# Fitting a nanobody to the strands of TonB

An exposed strand edge poses a chemical problem: its backbone groups already hydrogen-bond with water, so a binder must replace those bonds while accommodating the side chains around them. At this site on TonB, from Pseudomonadota, those side chains mix aromatic rings and prolines with positively charged lysines and arginines.

Target sequence: MRLSKISVFFIMGVMTGCASVPLNVYYDHEVTAPATPFNRVKPDYPPSAARNNISGFIVADLVIAENGTVEAINIIESVPSGVFDKNGENAIKKWQYKPARLNGEPVKQYTKVRLDWNI

Starting nanobody (VHH): ELQLVESGGGLVQAGGSLTVSCAASGFISDDLAFGWSRQAPGKERELVAMINYGGYTVYADTVEGRFTISRDNAKNTLYLQMNSLKPEDTAMYYCVAIDQSPTISVNEPDDYWGQGTQVTVSG

Predicted starting complex, target first:
């Protein structure tokens, strides 16, 4: 099993993308203070879904950066497929958190969210 | 249902201090954070301070170092101590409760607002 420190070398040569992300992204149980949302803008209802009375949801894994912004969004479940994804991402990318801390130092944290659109 | 009632607004001179408070009644869950949002005439609402159930606080850059949010869980009362007030702090101040649950219902309210209390900073 390879240690996540190999991803650090990946950062040395590239100034782009999540492939360059530092290794220390923590789960909520691994930090002393979790990332805490303080501004979660609600997404819009897609107009065609609203007109056709389509309800649904997305589930997304997020990376919350050390400055409290949403650094990465990975939609892991989307029902109906493709209907709510864009509107969900457009809202989530604007969300603001107080960052997670490990022993007083701000760290990146994984978190999971669900967005429900109901008619 | 949750109700939020602000008090303590008024007229104050620039450089002065004022405390506003918010009495919360009804159902209160651990998923709720409480805060203060303000709106000046012709401007967008601004969240100025928030405190979660565990006492974790956040401030807007425009007020950090001058404002202090606190809560008294025994009285279900939220306070905002405002020091070094500026004319730019003139606004209607709203007590807000913000749902921090990992599940968000897009088309239902997940925040609660009081009626507001006016703070006017002269000078």
């Amino acid at each position: 099993m390879r240690l996540s420190k190999i991803s650090v070398f990946f950062i040395m040569g590239v100034m782009t993308g999540c492939a360059s992300v530092p290794l220390n992204v923590y789960y909520d149980h691994e930090v002393t203070a979790p990332a805490t949302p303080f501004n979660r803008v609600k997404p819009d209802y897609p107009p065609s879904a609203a007109r056709n009375n389509i309800s649904g949801f997305i589930v997304a894994d997020l990376v919350i950066a050390e400055n409290g912004t949403v650094e990465a969004i990975n939609i892991i479940e989307s029902v109906p497929s493709g209907v709510f994804d864009k509107n969900g991402e457009n809202a989530i990318k604007k969300w603001q958190y107080k960052p997670a801390r490990l022993n007083g130092e701000p760290v990146k944290q994984y978190t999971k969210v669900r967005l429900d659109w109901n008619i | 249902e949750l109700q939020l009632v602000e008090s303590g607004g008024g007229l104050v001179q620039a450089g002065g201090s004022l405390t506003v408070s918010c009495a919360a009644s009804g159902f209160i869950s651990d998923d709720l954070a409480f805060g203060w949002s303000r709106q000046a005439p012709g401007k967008e609402r601004e969240l100025v301070a928030m405190i979660n159930y565990g006492g974790y606080t956040v401030y807007a850059d425009t007020v950090e170092g001058r404002f202090t949010i606190s809560r008294d869980n025994a009285k279900n009362t939220l306070y905002l101590q405002m020091n070094s007030l500026k004319p730019e702090d003139t606004a209607m101040y709203y007590c807000v409760a913000i749902d921090q649950s990992p599940t968000i219902s897009v088309n239902e309210p997940d925040d609660y607002w009081g009626q507001g209390t006016q703070v006017t900073v002269s000078g």

Every structure and binding effect described here is a computational prediction, not a measurement. Residues are numbered sequentially along each chain, not by an antibody scheme.

Initially, the binder's CDR3 loop pairs with the backbone of target Arg114 and Asp116 and also meets target Arg40 and Lys42. Its CDR2 rests against target Thr36, Phe38 and Lys98. Each trial mutates the template, the best design so far, and is compared with it.

## Trial 1: V58F+Q100M+P102E+E108K

What's the verdict on V58F+Q100M+P102E+E108K?

Result: Unfavourable, with weaker predicted binding. In the template, binder Val58 touches target Lys98, while binder Gln100, Pro102 and Glu108 hydrogen-bond with target Pro37, Arg114 and Lys42, respectively. The variant has no reliable pose, and no single mutation can be blamed. None is kept.

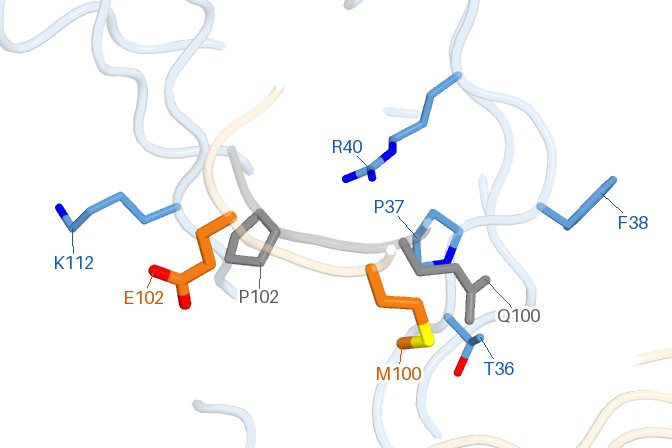
Q100M and P102E near target Pro37, Phe38 and Lys112, with old side chains gray, new ones orange and target residues blue. Each close-up shows one of several predicted models, with close polar atoms joined by dashes; only those that persist from model to model count as bonds in the text.

## Trial 2: Y56E+Q100E

Does Y56E+Q100E tend to improve or spoil binding?

Result: It is predicted to spoil it, so the template stands. Binder Tyr56 originally lies against target Thr36, and binder Gln100 against target Pro37. The variant's placement is uncertain, but these uncharged neighbours may offer little compensation for stripping water from a glutamate.

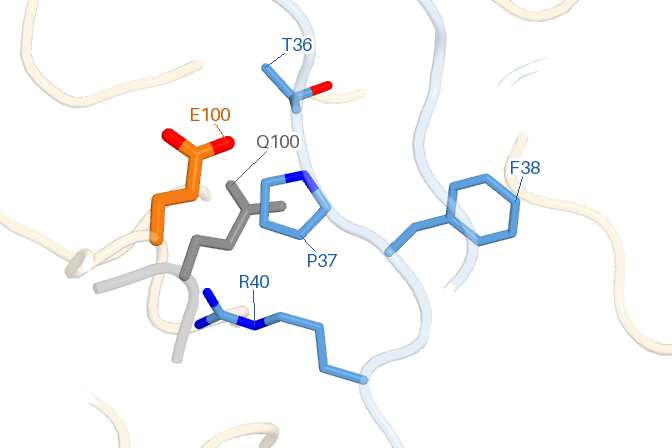
Q100E beside target Thr36, Pro37, Phe38 and Arg40.

## Trial 3: Y56F

How does Y56F look for binding?

Result: Unremarkable, with predicted binding about unchanged. The ring shifts from target Thr36 to Ala33, and binder Met50 picks up the Thr36 contact. The hydroxyl seems dispensable in this setting, but without a gain, tyrosine stays.

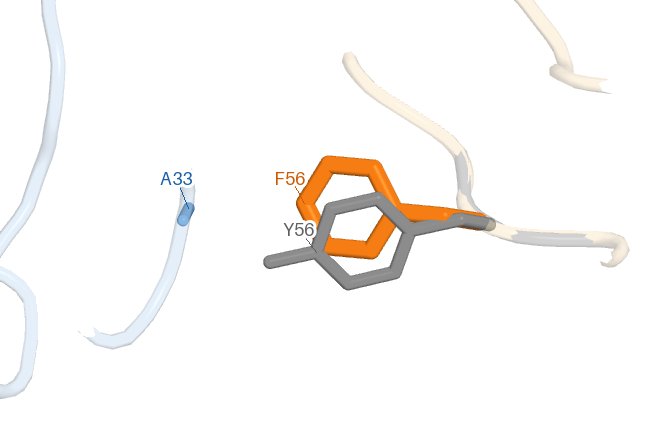
Y56F near target Ala33, with the old binder laid onto the new pose.

## Trial 4: I98W

Is the nanobody a worse binder after I98W?

Result: No, it is predicted to bind far better. Binder Ile98 only grazes target Phe38, whereas tryptophan packs against it and hydrogen-bonds to its backbone. An indole offers both a broad aromatic face and an NH donor, which probably explains the gain. Binder Met50, Ile104 and Asp110 also gain contacts with target Thr36, Val113 and Arg40, respectively. I98W is carried forward.

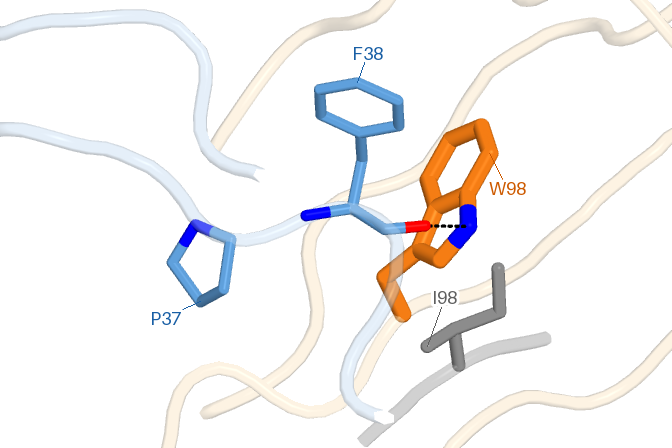
I98W beside target Pro37 and Phe38.

## Trial 5: Q100V

Does the Q100V variant lose or gain affinity relative to the template?

Result: It loses predicted affinity and is set aside. Valine still touches target Pro37 but lacks the amide that bonds to its backbone. Binder Trp98 switches its hydrogen bond from target Phe38 to Pro37, while binder Leu47 loses target Lys98 and binder Met50 loses target Phe38. The cost may therefore extend beyond the mutated residue.

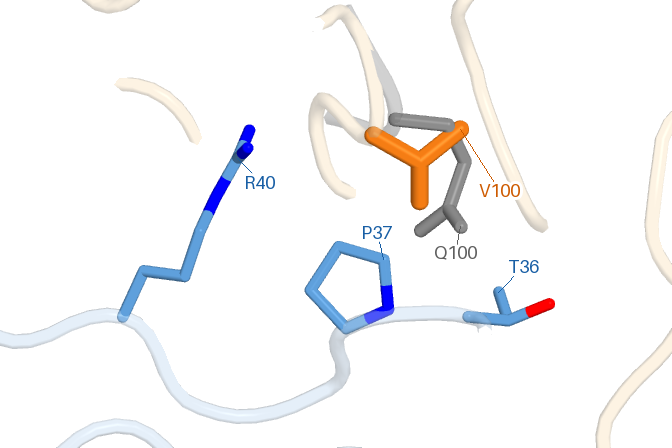
Q100V near target Thr36, Pro37 and Arg40.

## Trial 6: S101N+I104V

What's the verdict on S101N+I104V?

Result: Favourable: predicted binding improves. Binder residue 101 keeps its backbone hydrogen bond to target Arg40. Binder Val104 preserves the pairing with target Arg114 and Asp116 and the packing against Arg40, Lys42 and Trp95, but trades Val113 for Leu115. Valine suits strands and may fit more comfortably, although neither mutation is isolated here. Both enter the template.

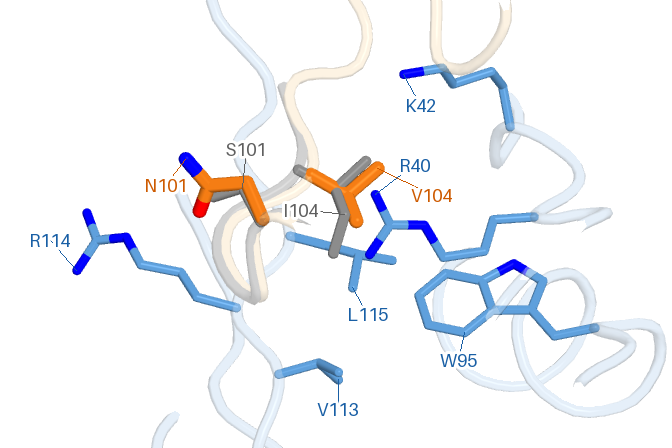
I104V and S101N among target Arg40, Trp95, Val113 and Leu115.

## Trial 7: M50N+Q100V+P102W+N107L

Would M50N+Q100V+P102W+N107L tend to improve binding or spoil it?

Result: It is expected to spoil it severely. In the template, binder Met50 covers target Thr36 and Phe38, and binder Gln100, Pro102 and Asn107 bond to the backbone of target Pro37, Arg114 and Asn118, respectively. No dependable pose emerges to show which contacts survive. All four mutations are dropped.

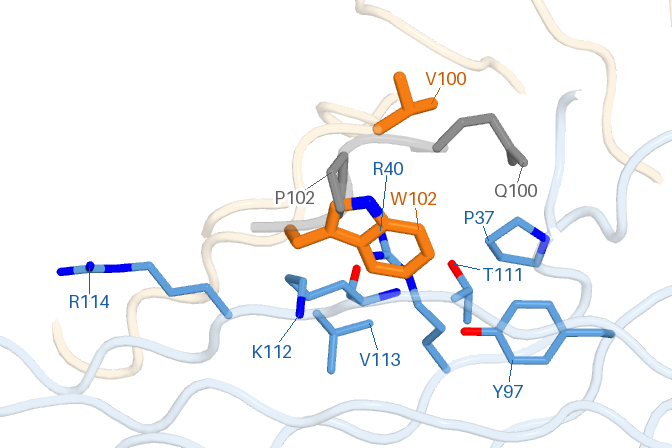
P102W and Q100V near target Pro37, Tyr97, Lys112 and Arg114.

## Trial 8: Q100V+N101S

How does Q100V+N101S look for binding?

Result: Poor; modelled binding deteriorates sharply, and the template stands. Binder Val100 touches target Thr36 and Pro37 without glutamine's hydrogen bond, while binder Ser101 retains the backbone bond to target Arg40. Binder Trp98 loses its bond to target Phe38, and binder Leu47 and Met50 lose packing, suggesting a wider loosening.

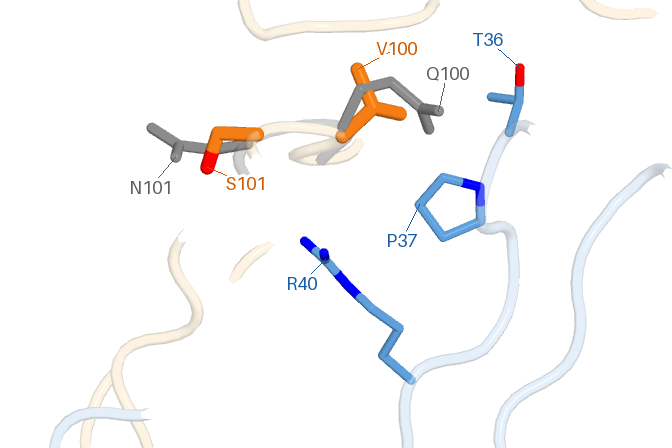
Q100V and N101S beside target Thr36, Pro37 and Arg40.

## Trial 9: N52S

Does N52S make a worse binder than the template?

Result: No, it is predicted to bind about the same. Binder Asn52 merely brushes target Pro34, and serine makes no lasting contact, so there is apparently little to lose. Asparagine stays.

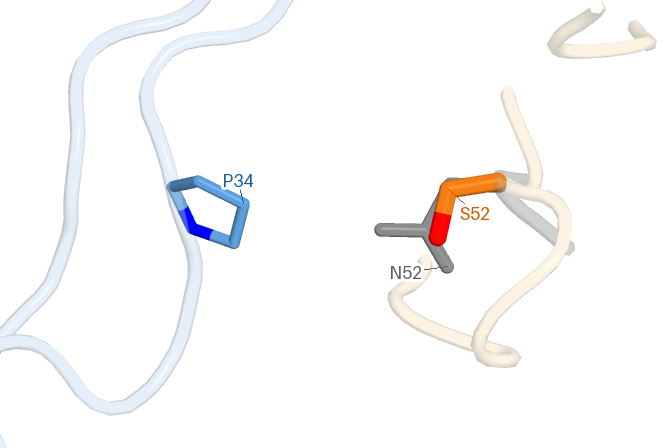
N52S near target Pro34.

## Trial 10: Q100V

With binder Asn101 and Val104 in place, does Q100V lose or gain affinity?

Result: It loses computed affinity and is not kept. Packing against target Pro37 again survives while the hydrogen bond disappears. The loss is smaller than in trial 8, on the same template, suggesting that binder Asn101 helps when valine precedes it. Its own contacts do not explain why.

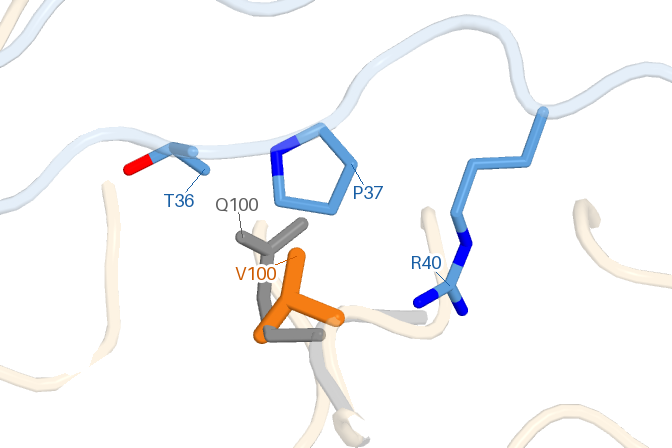
Q100V with target Thr36, Pro37 and Arg40.

## Trial 11: Y56D+V58D+V104W+E108W

What's the verdict on Y56D+V58D+V104W+E108W?

Result: Unfavourable, with far weaker predicted binding, so nothing is kept. In the template, binder Tyr56 meets target Ala33 and Arg101, binder Val58 meets target Lys98, and the backbone of binder Glu108 bonds to target Lys42. Binder Val104 nestles among target Arg40, Lys42, Trp95 and Leu115, where tryptophan could be too bulky. With four mutations and no trustworthy pose, that remains conjecture.

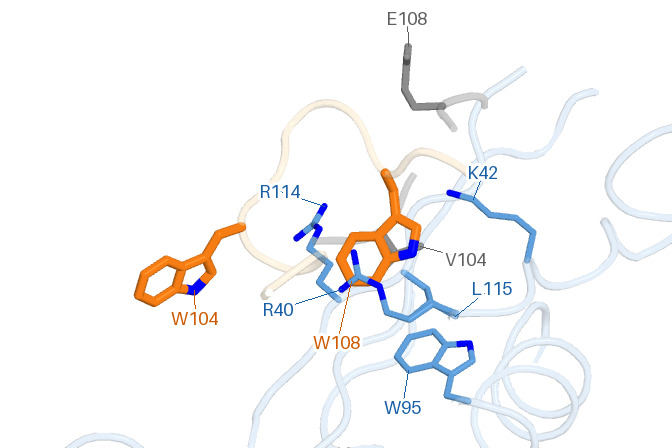
V104W and E108W near target Arg40, Lys42 and Trp95, with the variant laid onto the earlier design's pose.

## Trial 12: M50I+V58D+Q100V+S105N

Is M50I+V58D+Q100V+S105N likely to improve or spoil binding?

Result: It is predicted to improve it, and all four mutations join the template. Binder Asp58 keeps contact with target Lys98 and adds a salt bridge to Arg101. Binder Ile50 retains target Thr36 and exchanges Phe38 for Lys98. Binder Tyr56 gains target Thr32 and Pro34, and the backbone of binder Tyr59 bonds to target Lys98.

Binder Asn105 preserves a backbone bond to target Lys42, while binder Val100 again gives up the bond to target Pro37. Since Q100V alone is unfavourable, the new CDR2 contacts plausibly outweigh its cost, though no single mutation can take the credit.

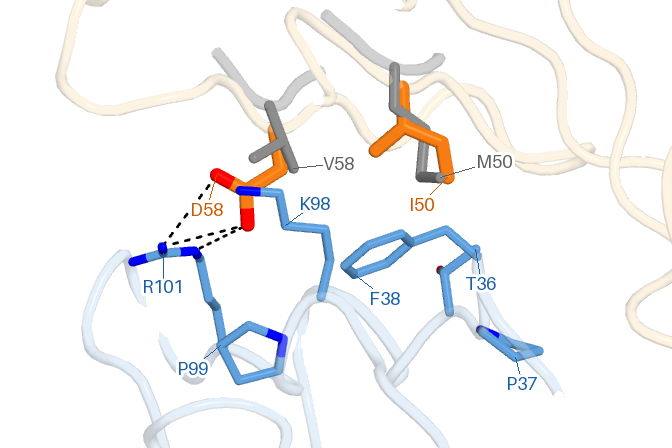
M50I and V58D near target Thr36, Phe38, Lys98 and Arg101.

## Trial 13: Y56G+D58Q

How does Y56G+D58Q look for binding?

Result: Poor; predicted binding deteriorates greatly. Glycine loses the tyrosine's packing across target Thr32, Ala33 and Pro34 and its bond to the Thr32 backbone. Glutamine still touches target Lys98 but replaces the Arg101 salt bridge with a hydrogen bond. Binder Asp99 also loses its salt bridge to target Arg40. Either mutation could be responsible, and neither is kept.

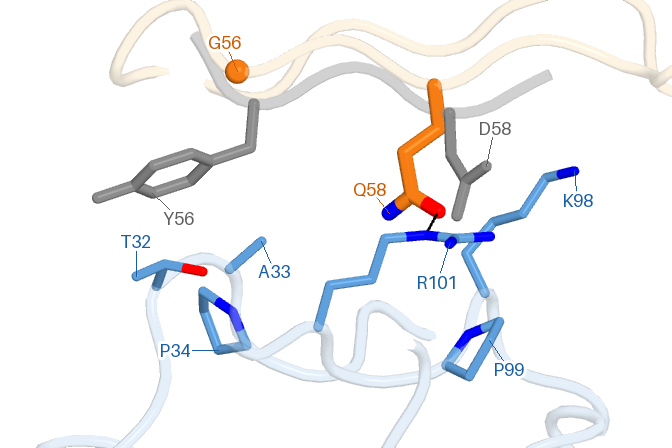
D58Q and Y56G near target Thr32, Pro34, Lys98 and Arg101.

## Trial 14: N105K+D110N

Is the nanobody a worse binder after N105K+D110N?

Result: No, modelled binding is about the same, and the template stands. Binder Lys105 loses the backbone bond to target Lys42 and only skims the surface. Binder Asn110 gives up salt bridges to target Arg40 and Lys42, but bonds to the Arg40 backbone and still touches Lys42. Binder Asp99 loses its bridge too. Perhaps these ion pairs add little, or the new bond compensates.

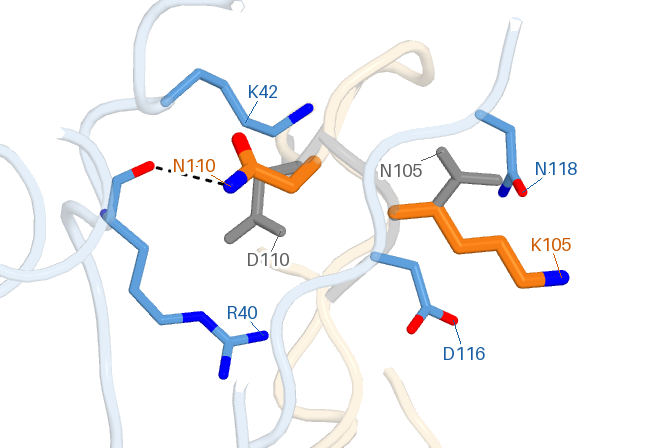
D110N and N105K near target Arg40, Lys42 and Asp116.

## Trial 15: N52Y+D99Y+N107Y+D110L

Does the N52Y+D99Y+N107Y+D110L variant lose or gain affinity?

Result: It loses a great deal of predicted affinity and is discarded. In the template, binder Asp99 pairs with target Arg40, and binder Asp110 with both Arg40 and Lys42. Binder Asn107 bonds to target Asn118, while binder Asn52 hardly reaches the target. Bulkier, uncharged replacements may suit this polar surface poorly, but the variant cannot be placed reliably enough to tell.

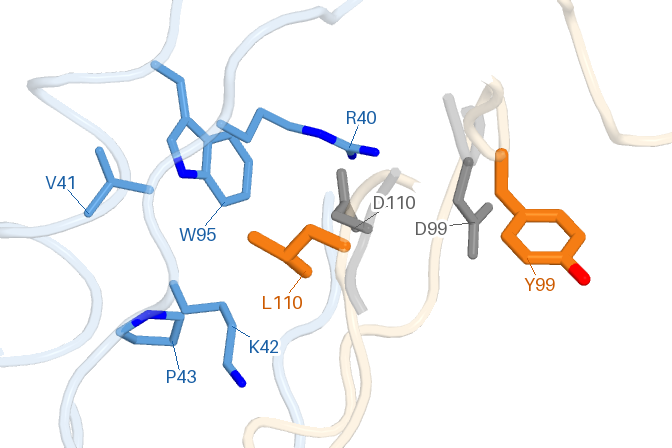
D110L and D99Y near target Arg40, Lys42 and Trp95.

## Trial 16: Y59R+W98F+N101S+N107L

What's the verdict on Y59R+W98F+N101S+N107L?

Result: Neutral. Predicted binding is essentially unchanged, so the template stays. Binder Phe98 packs against target Phe38 without tryptophan's hydrogen bond, hinting that the aromatic face matters more. Binder Leu107 trades a bond to target Asn118 for contact with Tyr45, and binder Ser101 keeps the bond to target Arg40. Binder Arg59 loses the bond to target Lys98, and binder Ile50 leaves target Thr36. Gains and losses may cancel.

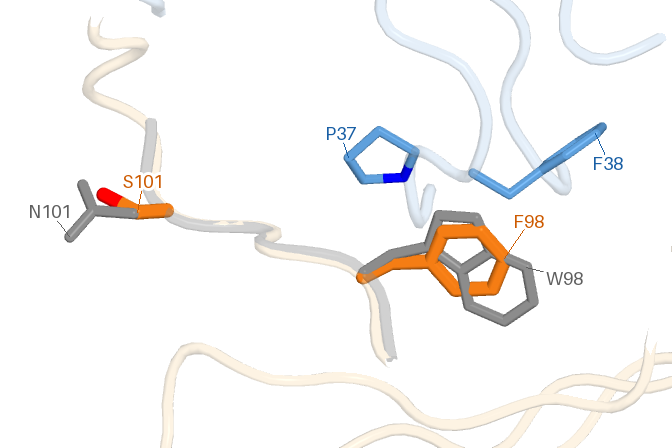
W98F and N101S with target Pro37 and Phe38.

## Trial 17: D58E+V106L

Does D58E+V106L tend to improve or spoil binding?

Result: It is predicted to spoil it badly, and neither mutation is kept. Binder Leu106 retains valine's contacts with target Pro43, Asp116 and Trp117. Binder Glu58 still bridges to target Arg101, but it loses target Lys98, as do binder Ile50 and Tyr59. The bridge between binder Asp99 and target Arg40 also goes. The longer acid may displace CDR2, although a cost from leucine cannot be excluded.

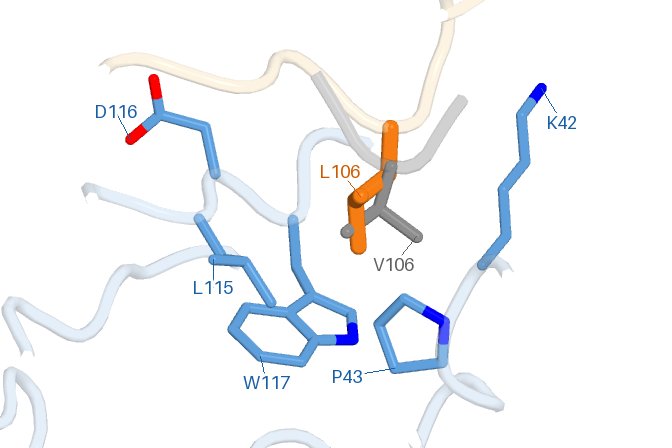
V106L among target Pro43, Asp116 and Trp117.

## The resulting design

The best design comes from trial 12 and carries M50I+V58D+I98W+Q100V+S101N+I104V+S105N. It is predicted to bind far better than the starting nanobody, with a confidently modelled interface.

Final sequence: ELQLVESGGGLVQAGGSLTVSCAASGFISDDLAFGWSRQAPGKERELVAIINYGGYTDYADTVEGRFTISRDNAKNTLYLQMNSLKPEDTAMYYCVAWDVNPTVNVNEPDDYWGQGTQVTVSG

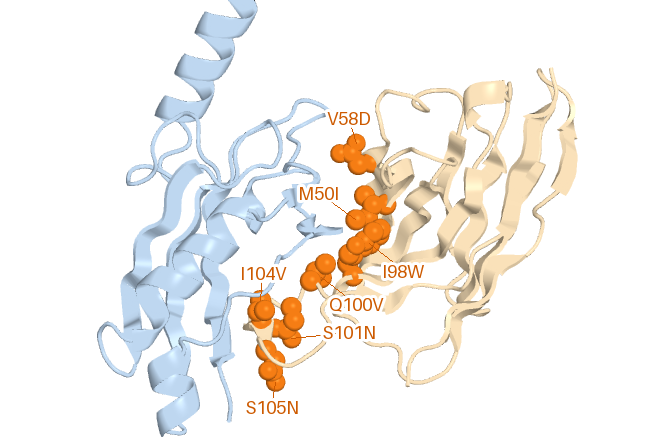
The whole final complex, with the target pale blue, the binder pale orange and side chains that differ from the start as orange spheres.

## What this target wants from a binder

The predictions favour a CDR3 whose backbone, at residues 102, 104 and 106, pairs with target Arg114 and Asp116. Compact valines suit binder positions 104 and 106, and variants that enlarge either fare far worse, though always alongside other mutations. The clearest single gain is tryptophan at binder position 98, against target Phe38, where phenylalanine may also serve.

In CDR2, the favoured arrangement is an aromatic ring at position 56 over target Thr32 to Pro34, a hydrophobic residue at 50, and a short acid at 58 that reaches target Arg101 while staying against Lys98.

Other preferences depend on context. At binder position 100, glutamine outperforms valine in both direct comparisons, so valine's presence in the best design is no evidence that it helps. Polar partners for target Arg40 and Lys42 appear suitable, but salt bridges there seem optional.

The predictions argue against stripping the ring and charge from CDR2 together, crowding the paired strand, or replacing several polar CDR3 contacts at once with bulky side chains.